The target was a carrier domain-containing protein from Myroides, possibly just one domain of it.

Target sequence: MQLVRQLEKDFQLSVASDLIFNAQTAEELVVETQFFLEKVAVNTPAKFSSLLYRIDVAEADINNLQAGNLAEYLEQVTFLVLKREFQKVYIRNTL

Starting nanobody, numbered sequentially along the chain: QVQLQESGGGLVQPGGSLRLSCAASGTISDLDVMGWYRQAPGKERELVASIFPPGVTNYAESVEGRFTISRDNVKNTLYLQMNSLKPEDTAMYYCRDEFSGSWGQGTQVTVSS

Predicted complex (target, then binder):
Amino acid sequence: MQLVRQLEKDFQLSVASDLIFNAQTAEELVVETQFFLEKVAVNTPAKFSSLLYRIDVAEADINNLQAGNLAEYLEQVTFLVLKREFQKVYIRNTL
Amino acid sequence: QVQLQESGGGLVQPGGSLRLSCAASGTISDLDVMGWYRQAPGKERELVASIFPPGVTNYAESVEGRFTISRDNVKNTLYLQMNSLKPEDTAMYYCRDEFSGSWGQGTQVTVSS
């Protein structure tokens, strides 16, 4: 799945070179992406910042988030990450 | 490049309060995470609090409910409000710009019993 490979590339470059996604469904991908983002944000915020820049999440979208706690924040960031990664794959496939 | 300078440390009695400031100069990204760390003698530097854009916070369990991280984007300053201080909070406190990896020089907090 091209989306999973795009996510792996970006997470490997910013977080850990051996990081692997195992998701086989869209629902699993959402859950797995959020799991990795939570680990990174809590344990290594420097890598979280680097990852968001690498994925190229729009600053306006981040600044417009409304979340009362970290879990809500990361759930919304997960969808922004998946949206941007999907756009990268879509653009690559449409010349 | 980001340069960081902490201030506001000092000597305080148990149960007291201090407010640390971290003045930042240079370019800071809107996606940047800022953090406060501390290092007690003989221990590793540990993350105390983080603030994620646009303002979501996270705290170490040991300080939850007592410390508050905040950010003033107009003044380009990070704060740590420390209440109900305990002797185990004694440490050198550092601010960090997580994207650039920049550290301040540190400010000493000493809580004497």
């Amino acid at each position: 799945m091209q989306l999973v490979r795009q996510l792996e590339k970006d997470f490997q470059l910013s977080v850990a070179s051996d990081l692997i996604f195992n998701a086989q469904t869209a629902e699993e991908l959402v859950v797995e992406t959020q799991f990795f983002l939570e680990k990174v944000a809590v344990n290594t915020p420097a890598k979280f910042s680097s990852l968001l820049y690498r994925i190229d999440v729009a600053e306006a979208d981040i600044n417009n988030l409304q979340a009362g706690n970290l879990a809500e924040y990361l759930e919304q960031v997960t969808f922004l990450v998946l949206k941007r990664e999907f756009q990268k794959v879509y653009i690559r496939n449409t010349l | 490049q980001v340069q960081l300078q902490e201030s506001g440390g000092g000597l305080v009695q148990p149960g007291g309060s201090l407010r640390l400031s971290c003045a930042a100069s240079g370019t800071i990204s809107d996606l940047d995470v800022m953090g406060w760390y501390r290092q007690a003698p003989g221990k590793e530097r540990e993350l105390v609090a983080s603030i994620f854009p646009p303002g979501v916070t996270n705290y170490a369990e040991s300080v939850e409910g007592r410390f508050t991280i905040s950010r003033d984007n107009v003044k380009n300053t990070l704060y740590l409000q420390m209440n109900s201080l305990k002797p185990e909070d004694t440490a050198m406190y550092y601010c960090r710009d997580e994207f650039s990896g920049s550290w301040g020089q540190g400010t000493q907090v000493t809580v004497s019993s």

All structures and changes in binding described here came from computation, not from measurement.

Once the p.Asp30Trp variant was considered, binding was expected to decrease sharply relative to the starting design, which remained the reference. The binder's Asp30, in CDR1, had rested against the target's Glu59 despite their like charges. Tryptophan removed that charge but added considerable bulk, and the variant could not be placed reliably, so the cause was unclear.

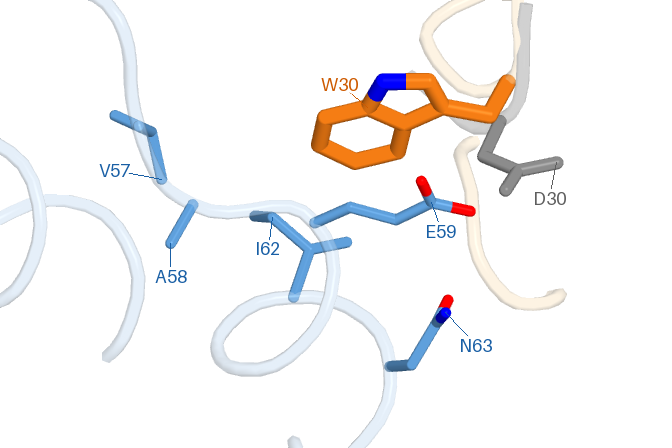
Close-up of p.Asp30Trp with target Val57, Ala58, Glu59, Ile62 and Asn63, showing the old side chain in gray, the new one in orange and target residues in blue. The close-ups each come from a single predicted structure, whose polar contacts are dashed; the text counts only contacts that most of the models share.

Modelling p.Phe52Leu suggested much poorer binding. In CDR2, Phe52 had nestled among the target's Ala41, Phe48, Leu70 and Tyr73, a hydrophobic patch formed by helices. Leucine gave no dependable binding arrangement, perhaps because a smaller side chain could not replace the broad aromatic ring.

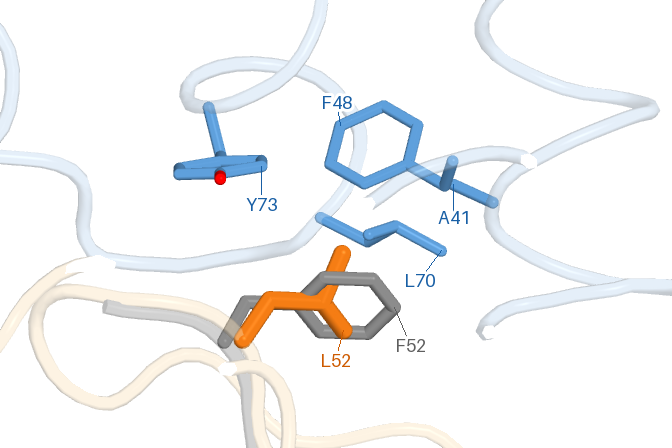
Close-up of p.Phe52Leu with target Ala41, Phe48, Leu70 and Tyr73.

With p.Asp30Ser in place, predicted binding was about the same as for the reference. Serine replaced the like-charge pairing with a hydrogen bond to the target's Glu59. Attractive as that exchange looked, it brought no clear gain, and the edit was not kept.

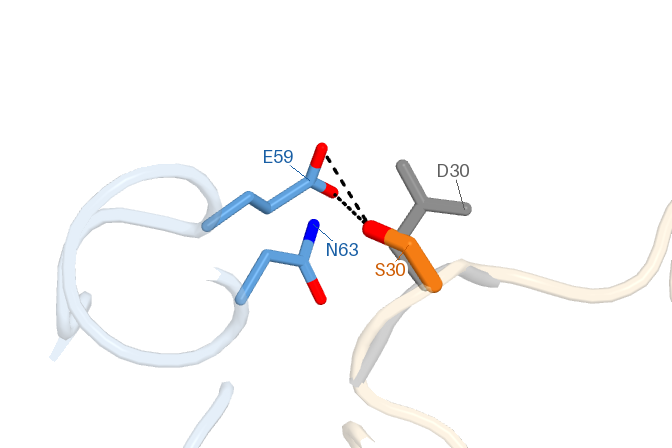
Close-up of p.Asp30Ser with target Glu59 and Asn63.

For p.Pro53Tyr, binding was expected to decrease. Pro53, in CDR2, had touched the target's Ile62 and formed a backbone hydrogen bond with Tyr73. The new tyrosine contacted both and hydrogen-bonded to the backbone of target Leu65, while the binder's Val56 reached target Ala67 and Asn69. However, the bond to Tyr73 disappeared, as did a backbone hydrogen bond between binder Val33 and target Ser49. Accommodating the ring may have disturbed the fit elsewhere.

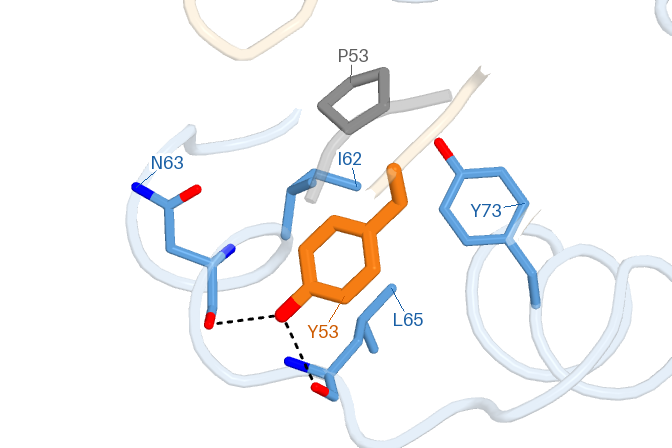
Close-up of p.Pro53Tyr with target Ile62, Asn63, Leu65 and Tyr73.

Evaluating p.Asn58Met pointed to much poorer binding. Asn58, in CDR2, had lain against the target's Leu70. Methionine kept that contact and added Val42, a seemingly suitable hydrophobic partner, so the contacts did not explain the loss.

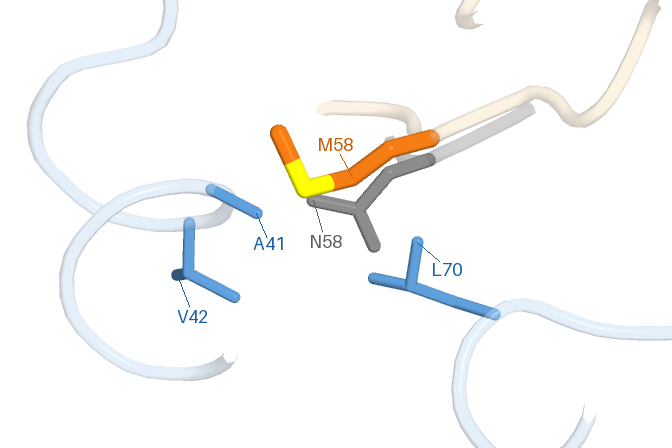
Close-up of p.Asn58Met with target Ala41, Val42 and Leu70.

With p.Pro53Leu in place, predicted binding was stronger, and this variant became the reference. Leucine leaned on the target's Tyr73, giving up proline's backbone hydrogen bond and Ile62 contact. Binder Val56 gained target Ala67 and Asn69, and binder Asn58 gained target Val42. Tyrosine had produced the same Val56 contacts, so those alone could not account for the improvement. Leucine's more modest size may have let the loop settle without disrupting its surroundings.

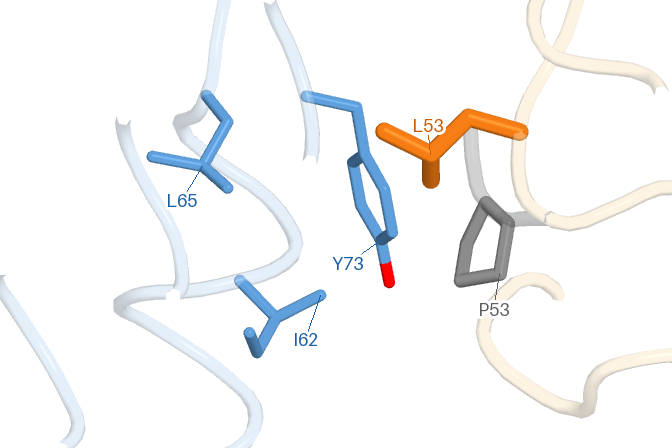
Close-up of p.Pro53Leu with target Ile62, Leu65 and Tyr73, the old binder laid onto the new pose.

Once p.Thr57Ile was introduced, binding was expected to fall steeply. Thr57, in CDR2, had only grazed the target's Leu70, yet the isoleucine variant had no trustworthy placement. So slight a contact offered little explanation, although threonine's hydroxyl might have supported the binder's own structure.

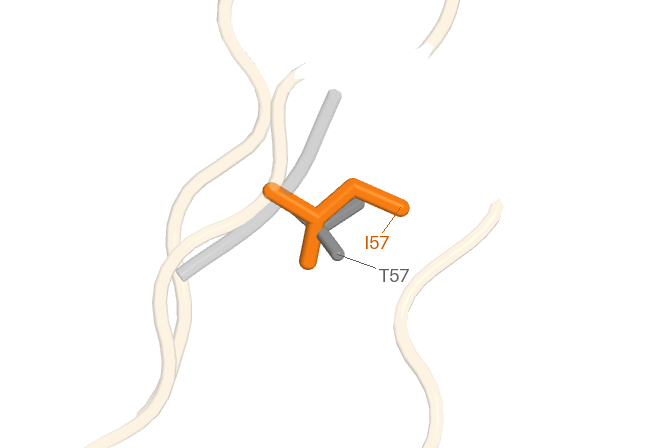
Close-up of p.Thr57Ile laid onto the earlier design's pose, with no target residue near enough to draw.

Modelling p.Phe52Ile suggested far poorer binding. Where phenylalanine had engaged the target's Ala41, Phe48, Leu70 and Tyr73, isoleucine made no lasting contact, and the binder sat differently on the target. Together with the leucine result, this implied that hydrophobicity alone was insufficient and that the ring's size and flat shape mattered.

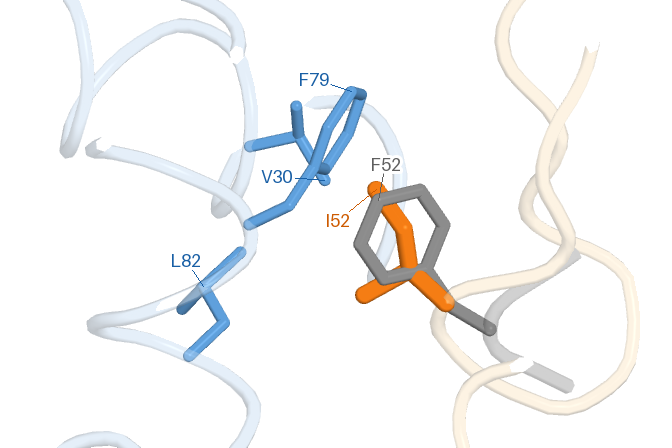
Close-up of p.Phe52Ile with target Val30, Phe79 and Leu82, the old binder laid onto the new pose.

With p.Val56Met in place, predicted binding was much weaker than for the reference. Val56, in CDR2, had fitted against the target's loop residues Ala67 and Asn69 and helical residues Leu70 and Tyr73. Methionine left the binding arrangement uncertain. A long, flexible chain was plausibly a poor substitute in a niche that suited compact valine.

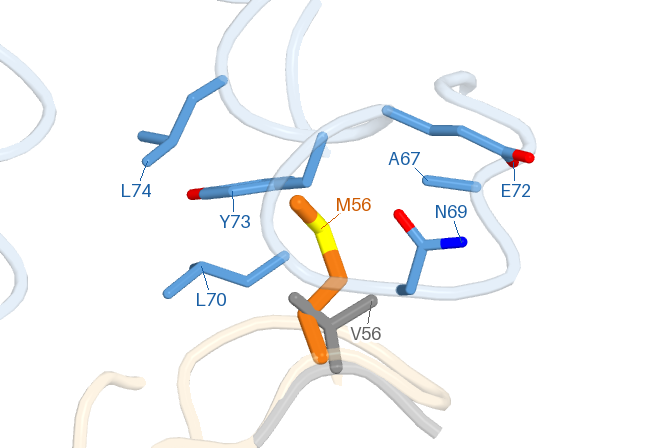
Close-up of p.Val56Met with target Ala67, Asn69, Leu70, Glu72, Tyr73 and Leu74, the variant laid onto the earlier design's pose.

When p.Asp30Trp was tried on the reference carrying Leu53, binding was expected to increase, and the edit was carried forward. Asp30 no longer had a consistent partner in this background. Tryptophan met the target's Tyr53, pairing aromatic surfaces, and binder Leu53 gained target Asn63. Only p.Pro53Leu distinguished this step from the earlier attempt, so it may have shifted the binder enough to accommodate the large ring. An edit's predicted value could thus depend on the sequence around it.

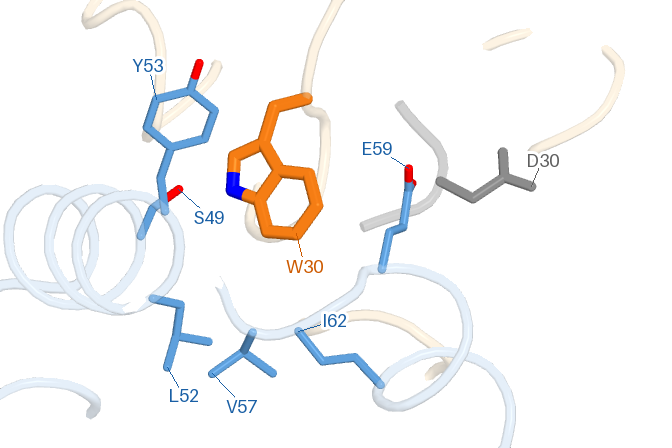
Close-up of p.Asp30Trp with target Ser49, Leu52, Tyr53, Val57, Glu59 and Ile62, the old binder laid onto the new pose.

Evaluating p.Glu98Asp indicated much poorer binding. Glu98, in CDR3, had lain along the target's Pro45 and Ala46 and hydrogen-bonded to the Ala46 backbone. Aspartate preserved the charge but yielded no reliable model of the complex. Being one carbon shorter, it may have lacked the reach for that bond.

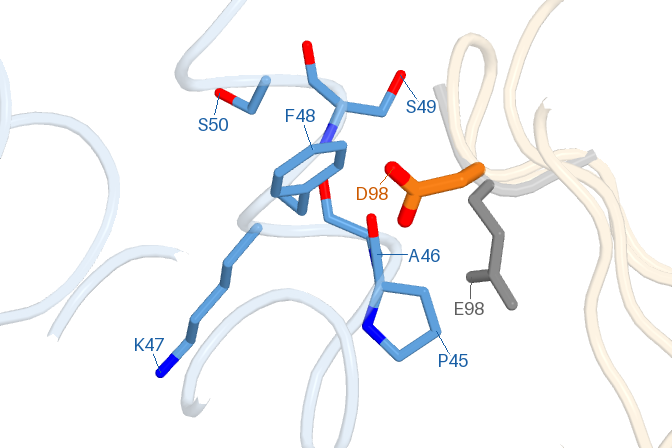
Close-up of p.Glu98Asp with target Pro45, Ala46, Lys47, Phe48, Ser49 and Ser50, the variant laid onto the earlier design's pose.

With p.Phe99Tyr in place, predicted binding was far weaker. Phe99, in CDR3, had rested on the target's helical Ser49 and Tyr53. The tyrosine variant could not be positioned with any certainty. Its added hydroxyl might have lacked room or a hydrogen-bond partner, though no contacts were available to confirm this.

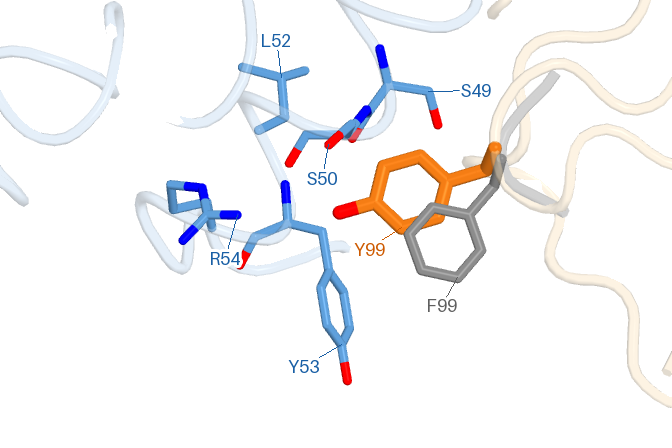
Close-up of p.Phe99Tyr with target Ser49, Ser50, Leu52, Tyr53 and Arg54, the variant laid onto the earlier design's pose.

For p.Glu98Ile, binding was expected to decrease greatly. Isoleucine still touched the target's Pro45 and Ala46, and binder Leu31 gained target Ser49, but the hydrogen bond to the Ala46 backbone was gone. Taken with the aspartate result, this suggested that the position needed both glutamate's length and its polar tip.

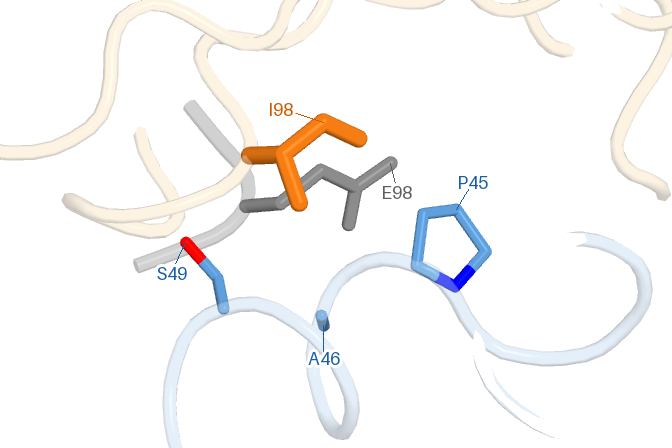
Close-up of p.Glu98Ile with target Pro45, Ala46 and Ser49.

Modelling p.Leu31Pro suggested better binding, and the variant became the reference. Leu31, in CDR1, had made no persistent contact in the preceding reference, whereas proline sat against the target's Ser49 and Tyr53. Binder Val33 also met Ser49, and binder Phe99 gained a backbone hydrogen bond to Ser49 and contact with Ser50. Binder Leu53 lost target Asn63. Proline restricts the backbone, and it may have held CDR1 in a shape that fitted this helix.

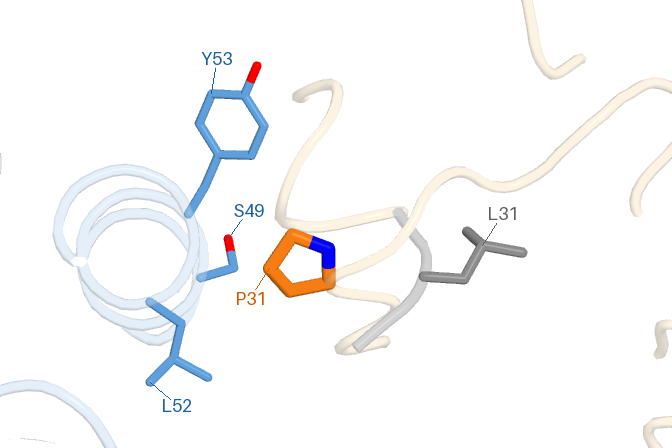
Close-up of p.Leu31Pro with target Ser49, Leu52 and Tyr53.

With p.Gly55Ala in place, predicted binding was much weaker. Gly55, in CDR2, had just brushed the target's Gly68 and Asn69, and alanine found no stable partner. Binder Leu53 traded its packing against target Tyr73 for a backbone hydrogen bond, while binder Val33 and Val56 lost target Ser49 and Ala67, respectively. Such widespread changes from one methyl group hinted that the loop relied on glycine's backbone freedom.

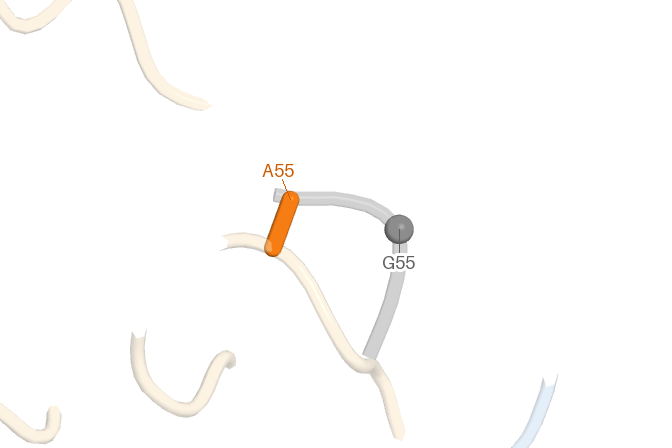
Close-up of p.Gly55Ala, with no target residue near enough to draw.

Once the p.Gly55Ile variant was considered, binding was expected to drop markedly, and the reference was retained. Glycine's light touch on the target's Gly68 and Asn69 gave way to a complex that could not be modelled dependably. As with alanine, adding a side chain probably interfered with the shape of CDR2.

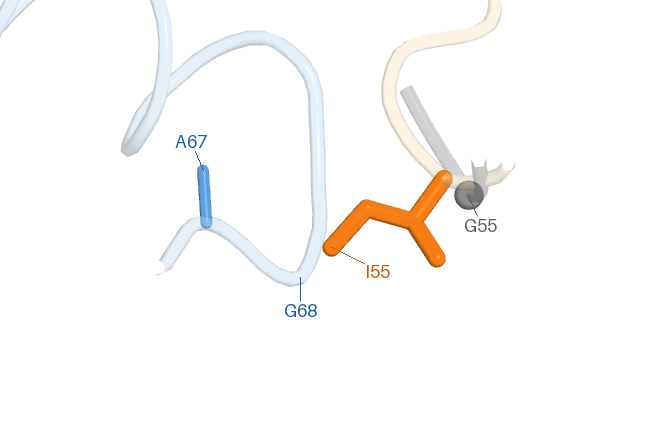
Close-up of p.Gly55Ile with target Ala67 and Gly68, the variant laid onto the earlier design's pose.

The best design overall was p.Asp30Trp/p.Leu31Pro/p.Pro53Leu. It was predicted to bind far better than the starting nanobody, and its interface was modelled with confidence.

Final sequence: QVQLQESGGGLVQPGGSLRLSCAASGTISWPDVMGWYRQAPGKERELVASIFLPGVTNYAESVEGRFTISRDNVKNTLYLQMNSLKPEDTAMYYCRDEFSGSWGQGTQVTVSS

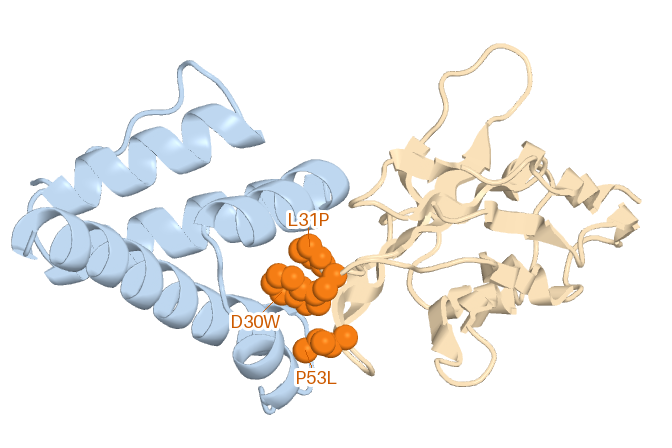
The whole final complex, with the target in pale blue, the binder in pale orange and the side chains that differ from the start as orange spheres.

Against this target, the predictions favored closely fitted, largely nonpolar side chains on a mostly helical surface. In CDR2, that meant the aromatic Phe52 against target Ala41, Pro45, Phe48, Leu70 and Tyr73, the medium-sized Leu53 against Ile62 and Tyr73, and the compact Val56 against Ala67, Asn69, Leu70 and Tyr73. Binder Asn58 bordered target Val42 and Leu70, while Gly55 and Thr57 were best left alone despite their minimal contact.

In CDR1, the predictions favored a rigid Pro31, which lay on target Ser49 and Tyr53, with binder Val33 also touching Ser49. The bulky Trp30 helped only once Leu53 was present, and in the final model it lay against target Ala58, Glu59 and Ile62. In CDR3, the preferred residues were the long, polar Glu98 over target Pro45 and Ala46, and Phe99 over Ser49, Ser50 and Tyr53. The binder's framework Leu47 also touched target Pro45 but was never varied.

The predictions argued against aliphatic replacements for binder Phe52, tyrosine at 53 or 99, adding a side chain at 55, methionine at 56 or 58, isoleucine at 57, and a shorter or nonpolar residue at 98. Neither chemical similarity nor an extra contact was enough to ensure better predicted binding.